Side-chain swaps in a 67-residue minibinder against the ribosome maturation factor RimM

The target is RimM from Clostridia, a protein that assists maturation of the small ribosomal subunit; the sequence shown may be one domain of it. Every structure, contact and binding outcome described here is computed from modelled complexes of target and binder, and none is measured.

Target sequence: MKNPFLEAGRVVGTHGIRGELRVEPWCDSARFLTGFSEFYWDGGKEKVKVASSRPHKNLLLLKLEGIDTVEQGDALRGRVLFLNRKDVKLPEGRFFVQDLIGLSAVDADDGRVYGKVTDVFPTGSNDVYQVTDEDGKNYLVPAIRGVVVRVDVDAGVMELRPMRGIFDDAD

Starting binder sequence: SARFRITRYKELTEEQDRKAKEFIRRLYAFEDNESEEDEEKFVEEAAKYYNVSKEEVRELLRKVRER

The site poses a mixed chemical problem. Target residues Phe32, Leu90 and Phe96 offer a nonpolar surface near one end, and Val128, Leu140, Pro142 and Met163 offer another. Between and around them lie strand edges and loops with exposed backbone, notably at Phe95, Val97 and Gly124, and charged residues such as Asp119 and Lys137. A binder has to bury nonpolar side chains without leaving polar groups unpaired. The starting binder meets the site with an N-terminal segment (residues 2 to 12) that runs along the target's strands, a first helix that carries Lys21, Ile24 and Tyr28, and a third helix that carries Glu56, Leu60 and Lys63. This design is the first baseline.

Trial 1 is K63R, on the binder's third helix. Predicted binding to the target after the swap is improved, tentatively, and Arg63 enters the baseline. Lys63 only packs against the target's Phe121. Arg63 keeps that contact, forms a salt bridge with Asp119, and packs on and hydrogen-bonds to Gln130. The likely reason is that the larger, still positive side chain can engage the acidic residue and its polar neighbour together.

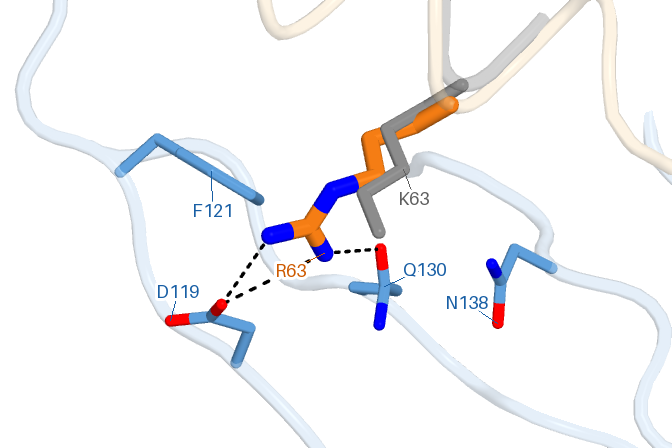
Close-up of K63R with target residues Asp119, Phe121, Gln130 and Asn138; the old side chain is gray, the new one orange and the target blue. Here and below, any dashes link polar atoms that lie close in one sampled model; the text follows the consensus of the predictions, so the two can differ.

Trial 2 combines F4L and R8Q, both in the binder's N-terminal segment. Swapping them in is predicted to leave a stronger binder of the target, and both are carried forward. Phe4 packs on Leu6, Glu7, Cys27, Phe32, Leu83 and Phe96. Leu4 touches fewer residues (Leu6, Cys27 and Phe96) but gains a backbone-to-backbone hydrogen bond with Trp26. Arg8 packs on Pro122 and bonds to the backbone of Gly124; Gln8 instead bonds to the backbone of Thr123 and Asn126 and to Asp127. Both residues also use their own backbone to bond to Asp127. The new polar contacts may help, but the trial cannot divide the gain between the two swaps.

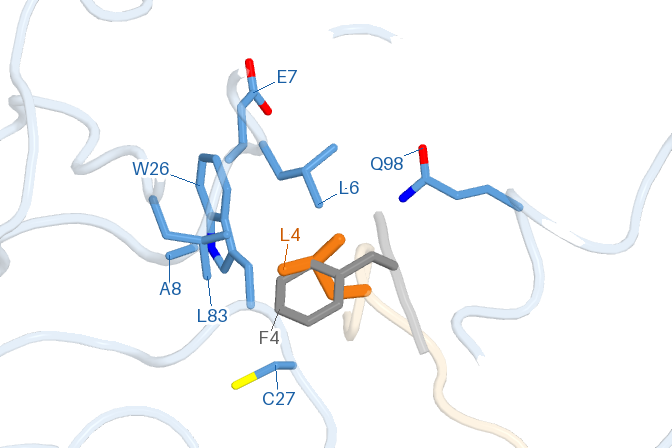
Close-up of F4L with target residues Leu6, Glu7, Ala8, Trp26, Cys27, Leu83 and Gln98.

Trial 3 pairs K21W, on the first helix, with Y50H, on the second. The variant is predicted to show weaker binding than the baseline, which stays unchanged. Lys21 packs on the target's Ile144 and Met163; Trp21 keeps both and adds Val147 and Pro162. Residue 50 merely grazes Gly124 in either form. Leu12 loses its contact with Ser125, while Tyr9 gains a backbone bond with Gly93. These contacts do not explain the predicted decline, and they show that a wider nonpolar footprint need not bring stronger predicted binding.

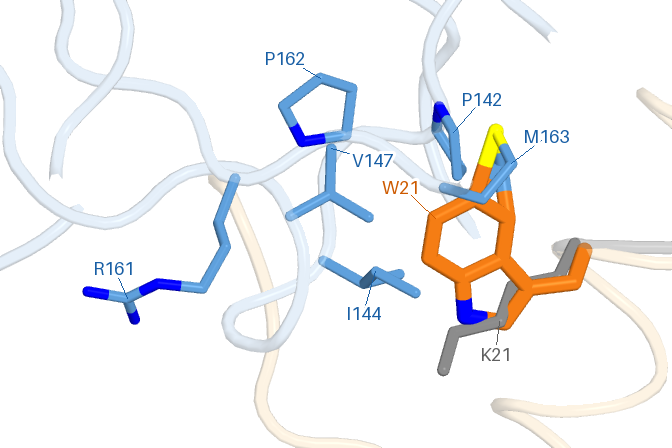
Close-up of K21W with target residues Pro142, Ile144, Val147, Arg161, Pro162 and Met163.

Trial 4 pairs I6N, on the binder's strand, with E56L, on the third helix. Set against the baseline, the variant is predicted to bind about equally well, and neither swap is adopted. Ile6 packs on Phe32, Leu90, Arg94 and Phe96. Asn6 keeps only Arg94 and Phe96 from that group, but its side chain hydrogen-bonds to Asp28 and Arg94. Leu56 retains the contact of Glu56 with Phe121 and adds Thr123. New polar bonds may offset the lost nonpolar contact at position 6, though a contribution from Leu56 cannot be excluded.

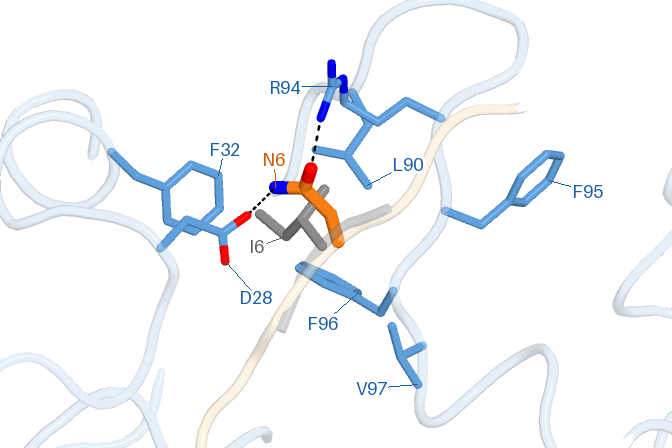
Close-up of I6N with target residues Asp28, Phe32, Leu90, Arg94, Phe95, Phe96 and Val97.

Trial 5 is L12G, in the loop that leads to the first helix. The predicted consequence is preserved binding, and the baseline keeps Leu12. Leu12 packs on Ser125 and Ile144, whereas Gly12 has no lasting contact with the target. Elsewhere Ile24 loses Leu140, Arg63 loses its packing on Phe121, and Asn51 loses its backbone bond with Gly124; Thr7 gains Val120, and Glu11 gains Arg145. The contact of Leu12 is probably of little consequence, since removing the whole side chain brings no clear predicted cost.

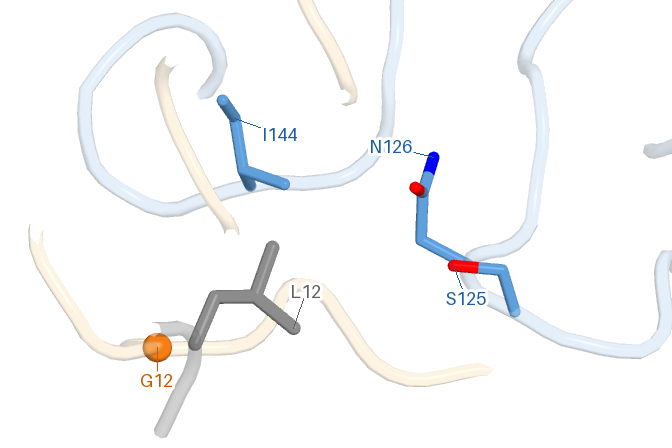
Close-up of L12G with target residues Ser125, Asn126 and Ile144.

Trial 6 joins I24V, on the first helix, with N51D, in the loop before the third. Predicted binding to the target is unchanged, tentatively, and the baseline stands. Ile24 packs on Val128, Leu140, Pro142 and Met163; the smaller Val24 gives up only Val128. Asp51 keeps the backbone bond that Asn51 makes with Gly124. That bond does not depend on the side chain, which may be why the change at position 51 passes quietly.

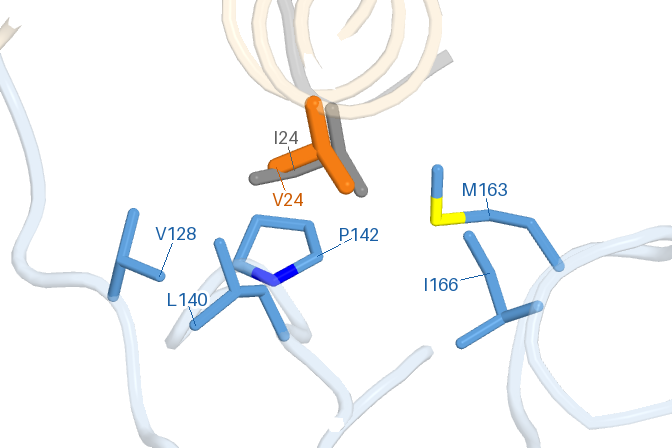
Close-up of I24V with target residues Val128, Leu140, Pro142, Met163 and Ile166.

Trial 7 changes two neighbours in that same loop, N51Q and V52F. Swapping them in is predicted to leave a weaker binder of the target, so both are dropped. Gln51 loses the backbone bond with Gly124 and only brushes Gly124 and Ser125. Phe52 keeps the contact of Val52 with Thr123 and adds Val128. Glu56 also loses Phe121. The missing backbone bond is not a sufficient explanation, because it is absent in trials 4 and 5 without a predicted penalty. The larger side chains may suit this loop poorly, but the pair leaves that unresolved.

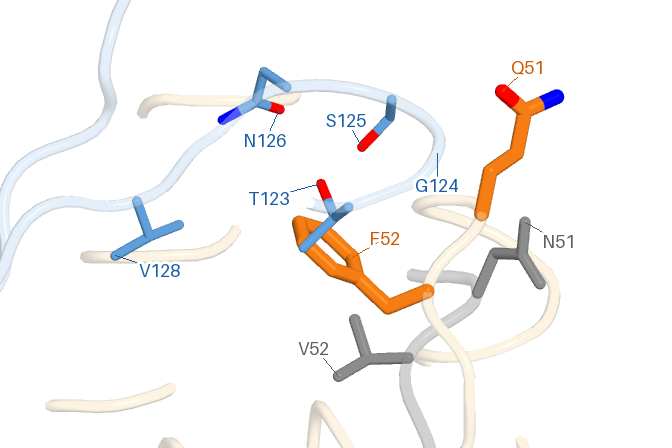
Close-up of V52F and N51Q with target residues Thr123, Gly124, Ser125, Asn126 and Val128.

Trial 8 combines Q16E, on the first helix, with R63F, on the third. The variant is expected to show weaker binding than the baseline, which is retained. Gln16 hydrogen-bonds to Ser125, and Glu16 only grazes it. Phe63 still packs on Phe121 and Gln130 but loses both the salt bridge with Asp119 and the hydrogen bond to Gln130. An uncharged aromatic ring cannot form a salt bridge with Asp119, a probable part of the predicted cost, although Glu16 may contribute.

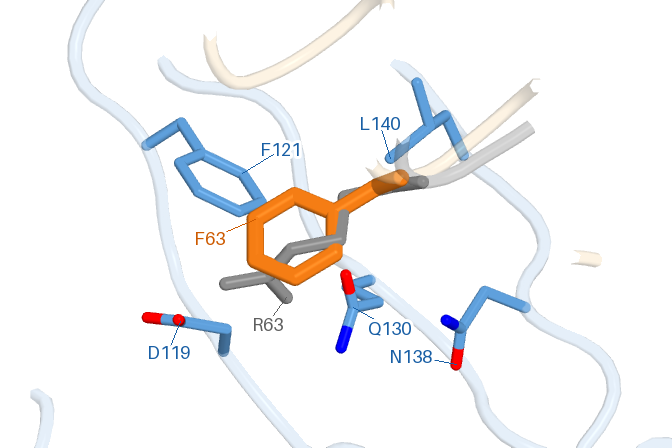
Close-up of R63F with target residues Asp119, Phe121, Gln130, Asn138 and Leu140.

Trial 9 pairs Y28F, on the first helix, with R63Q, on the third. Set against the baseline, the variant is predicted to bind far less well, and it is set aside. Tyr28 hydrogen-bonds to the backbone of the target's Leu140 and packs on Ile166, while Arg63 engages Asp119 and Gln130. The variant's modelled placement is too uncertain for its contacts to be read. Phenylalanine lacks the hydroxyl of tyrosine and glutamine lacks the charge of arginine, so either loss, or both, may matter.

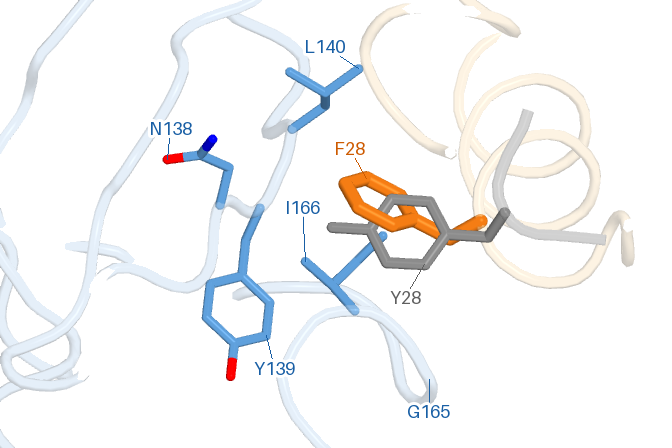
Close-up of Y28F with target residues Asn138, Tyr139, Leu140, Gly165 and Ile166.

Trial 10 joins F23L, on the first helix, with L60H, on the third. The predicted consequence is greatly weakened binding, and neither swap is kept. Phe23 makes only slight contact with Thr123, whereas Leu60 packs on Phe121 and Leu140. Again the model gives no dependable placement, so the new contacts are unknown. Histidine is more polar than leucine and may be a poor match for this nonpolar spot, but the pair does not isolate it.

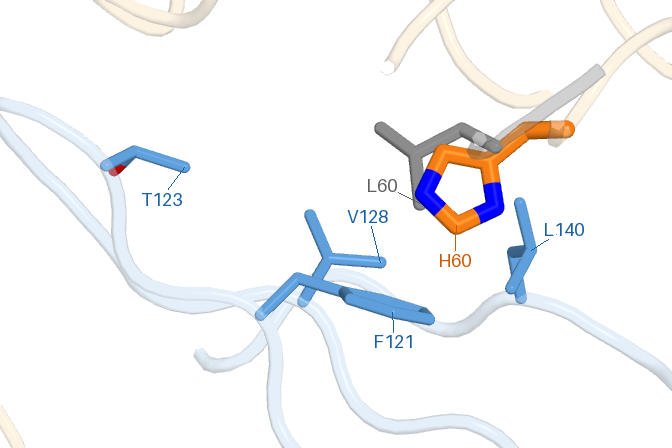
Close-up of L60H with target residues Phe121, Thr123, Val128 and Leu140.

Trial 11 tests I24V by itself. Predicted binding to the target is unchanged, tentatively, and Ile24 remains in the baseline. As in trial 6, Val24 loses Val128 but holds Leu140, Pro142 and Met163. Valine is smaller yet equally nonpolar, which probably suffices here. The result also suggests that N51D, its partner in trial 6, has little effect.

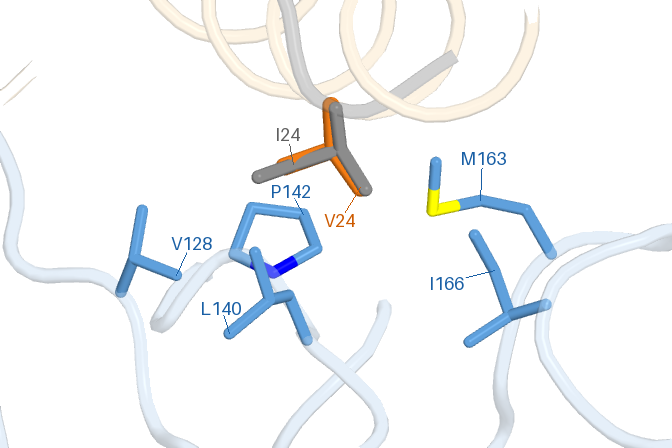
Close-up of I24V, tested alone, with target residues Val128, Leu140, Pro142, Met163 and Ile166.

Trial 12 is L4I, in the N-terminal segment. The swap is predicted to leave an equally good binder of the target, and the baseline keeps Leu4. Ile4 retains Leu6, Cys27, Phe96 and the backbone bond with Trp26, and it adds Glu7, Ala8 and Leu83. Leucine and isoleucine are alike in size and polarity, so near equivalence is plausible; the extra contacts bring no clear predicted gain.

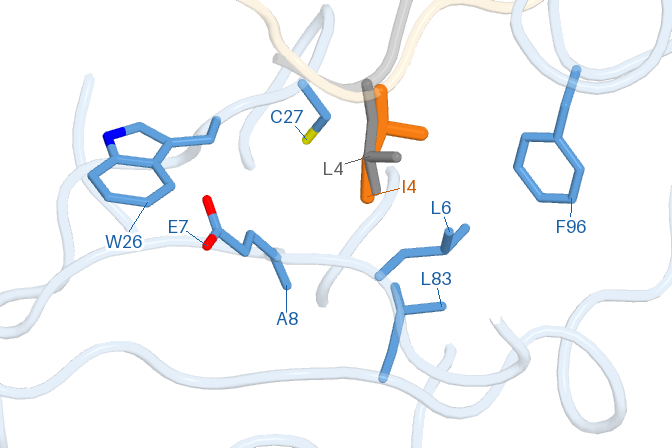
Close-up of L4I with target residues Leu6, Glu7, Ala8, Trp26, Cys27, Leu83 and Phe96.

Trial 13 combines Q8S, on the strand, with D17E, on the first helix. The variant is predicted to show binding on par with the baseline, which does not change. Ser8 gives up the bonds of Gln8 around Thr123, Asn126 and Asp127 and bonds instead to the backbone of Gly93. Glu17 packs on Ile144, which Asp17 only grazes, and bonds to the backbone of Arg145. Arg5 also gains a salt bridge with Asp127. These polar gains may balance the losses at position 8.

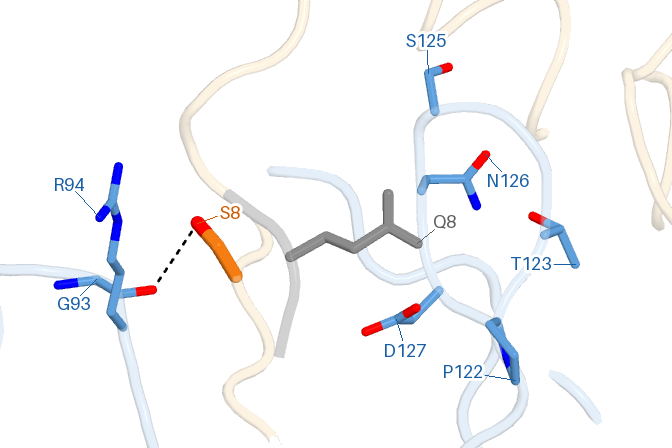
Close-up of Q8S with target residues Gly93, Arg94, Pro122, Thr123, Ser125, Asn126 and Asp127.

Trial 14 pairs R63H, on the third helix, with R67A, at the C-terminus. Set against the baseline, the variant's predicted binding is inferior, and both arginines stay. His63 keeps the packing on Phe121 and the hydrogen bond to Gln130 but loses the salt bridge with Asp119. Ala67 packs on Lys137, where Arg67 makes only light contact with Lys137 and Asn138. The lost charge pairing is the likelier cause, though the two swaps are not separated.

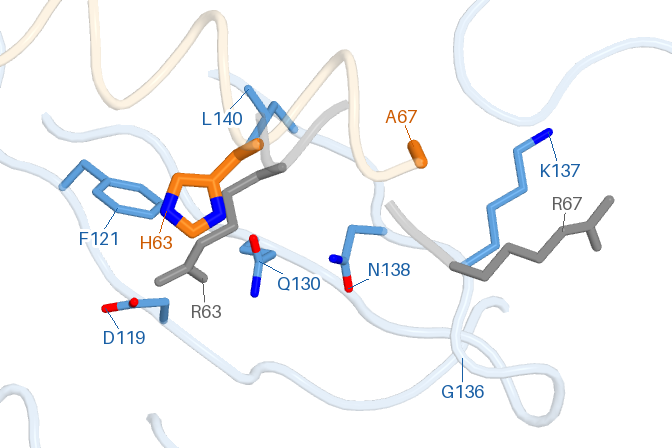
Close-up of R63H and R67A with target residues Asp119, Phe121, Gln130, Gly136, Lys137, Asn138 and Leu140.

Trial 15 joins Y28L, on the first helix, with R63M, on the third. The predicted consequence is severely weakened binding, and the baseline stands. Leu28 still packs on Ile166 but loses the bond to the backbone of Leu140. Met63 still packs on Phe121 but loses Asp119 and Gln130. Contacts of Leu12, Asn51 and Glu56 disappear as well. Both swaps replace a polar group with a purely nonpolar contact, which may account for the predicted drop, in shares that cannot be assigned.

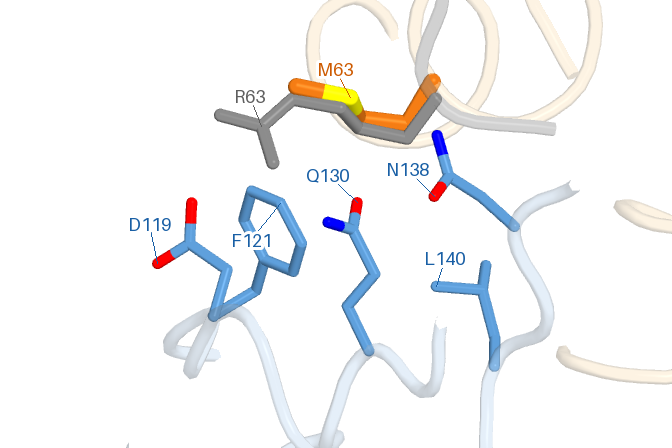
Close-up of R63M with target residues Asp119, Phe121, Gln130, Asn138 and Leu140.

Trial 16 combines Y9L and L12N, both in the loop between strand and first helix. Predicted binding to the target is improved, tentatively, and both swaps join the baseline. Tyr9 only skims Gly93, Arg94 and Arg145. Leu9 packs on Phe95, Tyr129, Ala143 and Val148 and forms a backbone bond with Gly93. Asn12 barely reaches Ile144, having lost the packing of Leu12. Ile24 and Leu60 both lose Leu140, so the contacts do not all move in one direction. The nonpolar contacts of Leu9 are the likelier source of the gain, given that position 12 tolerates glycine in trial 5, but Y9L is not tested alone.

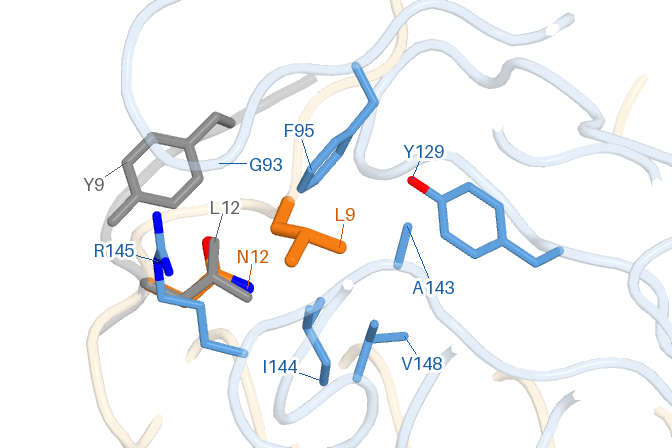
Close-up of Y9L and L12N, with the old binder laid onto the new pose, and target residues Gly93, Phe95, Tyr129, Ala143, Ile144, Arg145 and Val148.

Trial 17 pairs L4E, in the N-terminal segment, with K21Y, on the first helix. Swapping them in is predicted to leave a weaker binder of the target, and neither is kept. Glu4 still packs on Leu6, Cys27 and Phe96 but loses the backbone bond with Trp26. Tyr21 keeps Met163 and gains Ile166 but loses Ile144 and Val147, and Ile24 gives up Pro142 and Met163 for Leu140. A negative charge against a largely nonpolar patch is a plausible cost, with Tyr21 a possible second one.

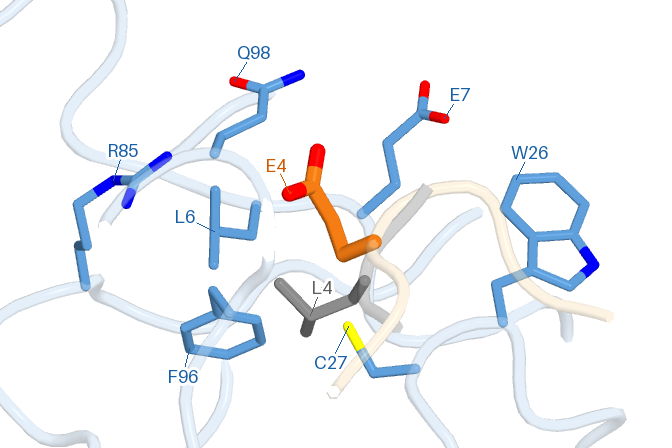
Close-up of L4E with target residues Leu6, Glu7, Trp26, Cys27, Arg85, Phe96 and Gln98.

Trial 18 is L60R, on the third helix. The variant's predicted binding is far weaker than that of the baseline, and Leu60 stays. Leu60 packs on Phe121 and Val128; Arg60 keeps only Val128. Nearby, Glu56 loses its contacts with Phe121 and Thr123 and its bond to the backbone of Gly124, while Arg63 gains packing on Phe121. A charged side chain probably fits this nonpolar spot badly, and here no second swap clouds the reading.

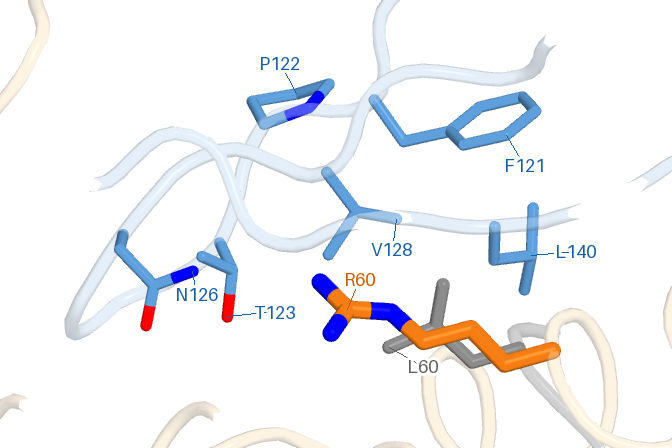
Close-up of L60R with target residues Phe121, Pro122, Thr123, Asn126, Val128 and Leu140.

The overall best design is therefore the baseline set in trial 16, which carries F4L, R8Q, Y9L, L12N and K63R. It is predicted to bind far better than the starting design.

Final binder sequence: SARLRITQLKENTEEQDRKAKEFIRRLYAFEDNESEEDEEKFVEEAAKYYNVSKEEVRELLRRVRER

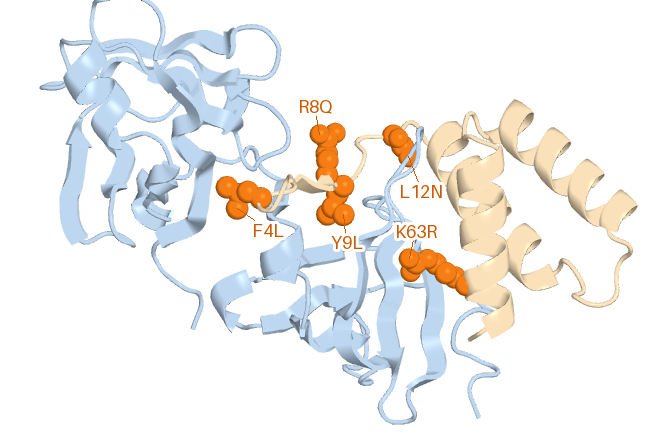
The whole final complex, with the target pale blue, the binder pale orange and the side chains that differ from the start as orange spheres.

Taken together, the predictions favor a binder that matches each part of this site in kind. Position 60 calls for a nonpolar side chain against Phe121 and Val128: arginine alone carries a severe predicted cost, and histidine, tested only in a pair, also comes with a large one. Position 63 favors arginine, which reaches Asp119 and Gln130. Lysine ranks lower in a direct comparison, and phenylalanine, glutamine, histidine and methionine all appear in variants with poorer predicted binding, though always beside another swap. Tyrosine at position 28 seems worth keeping for its bond to the backbone of Leu140, with the caution that both replacements come with a change at position 63.

In the N-terminal segment, position 4 favors a medium-sized nonpolar residue, leucine or isoleucine, and probably not glutamate. Position 9 appears to reward leucine against Phe95, Tyr129, Ala143 and Val148. Position 24 accepts isoleucine or valine. Lysine is the safer choice at position 21, since tryptophan and tyrosine both occur in pairs that are predicted to bind less well. Positions 8 and 12 look more permissive, and position 6 may tolerate asparagine. The predictions advise against charge on the nonpolar patches, against loss of the partner for Asp119, and against counting added contacts as a gain in themselves.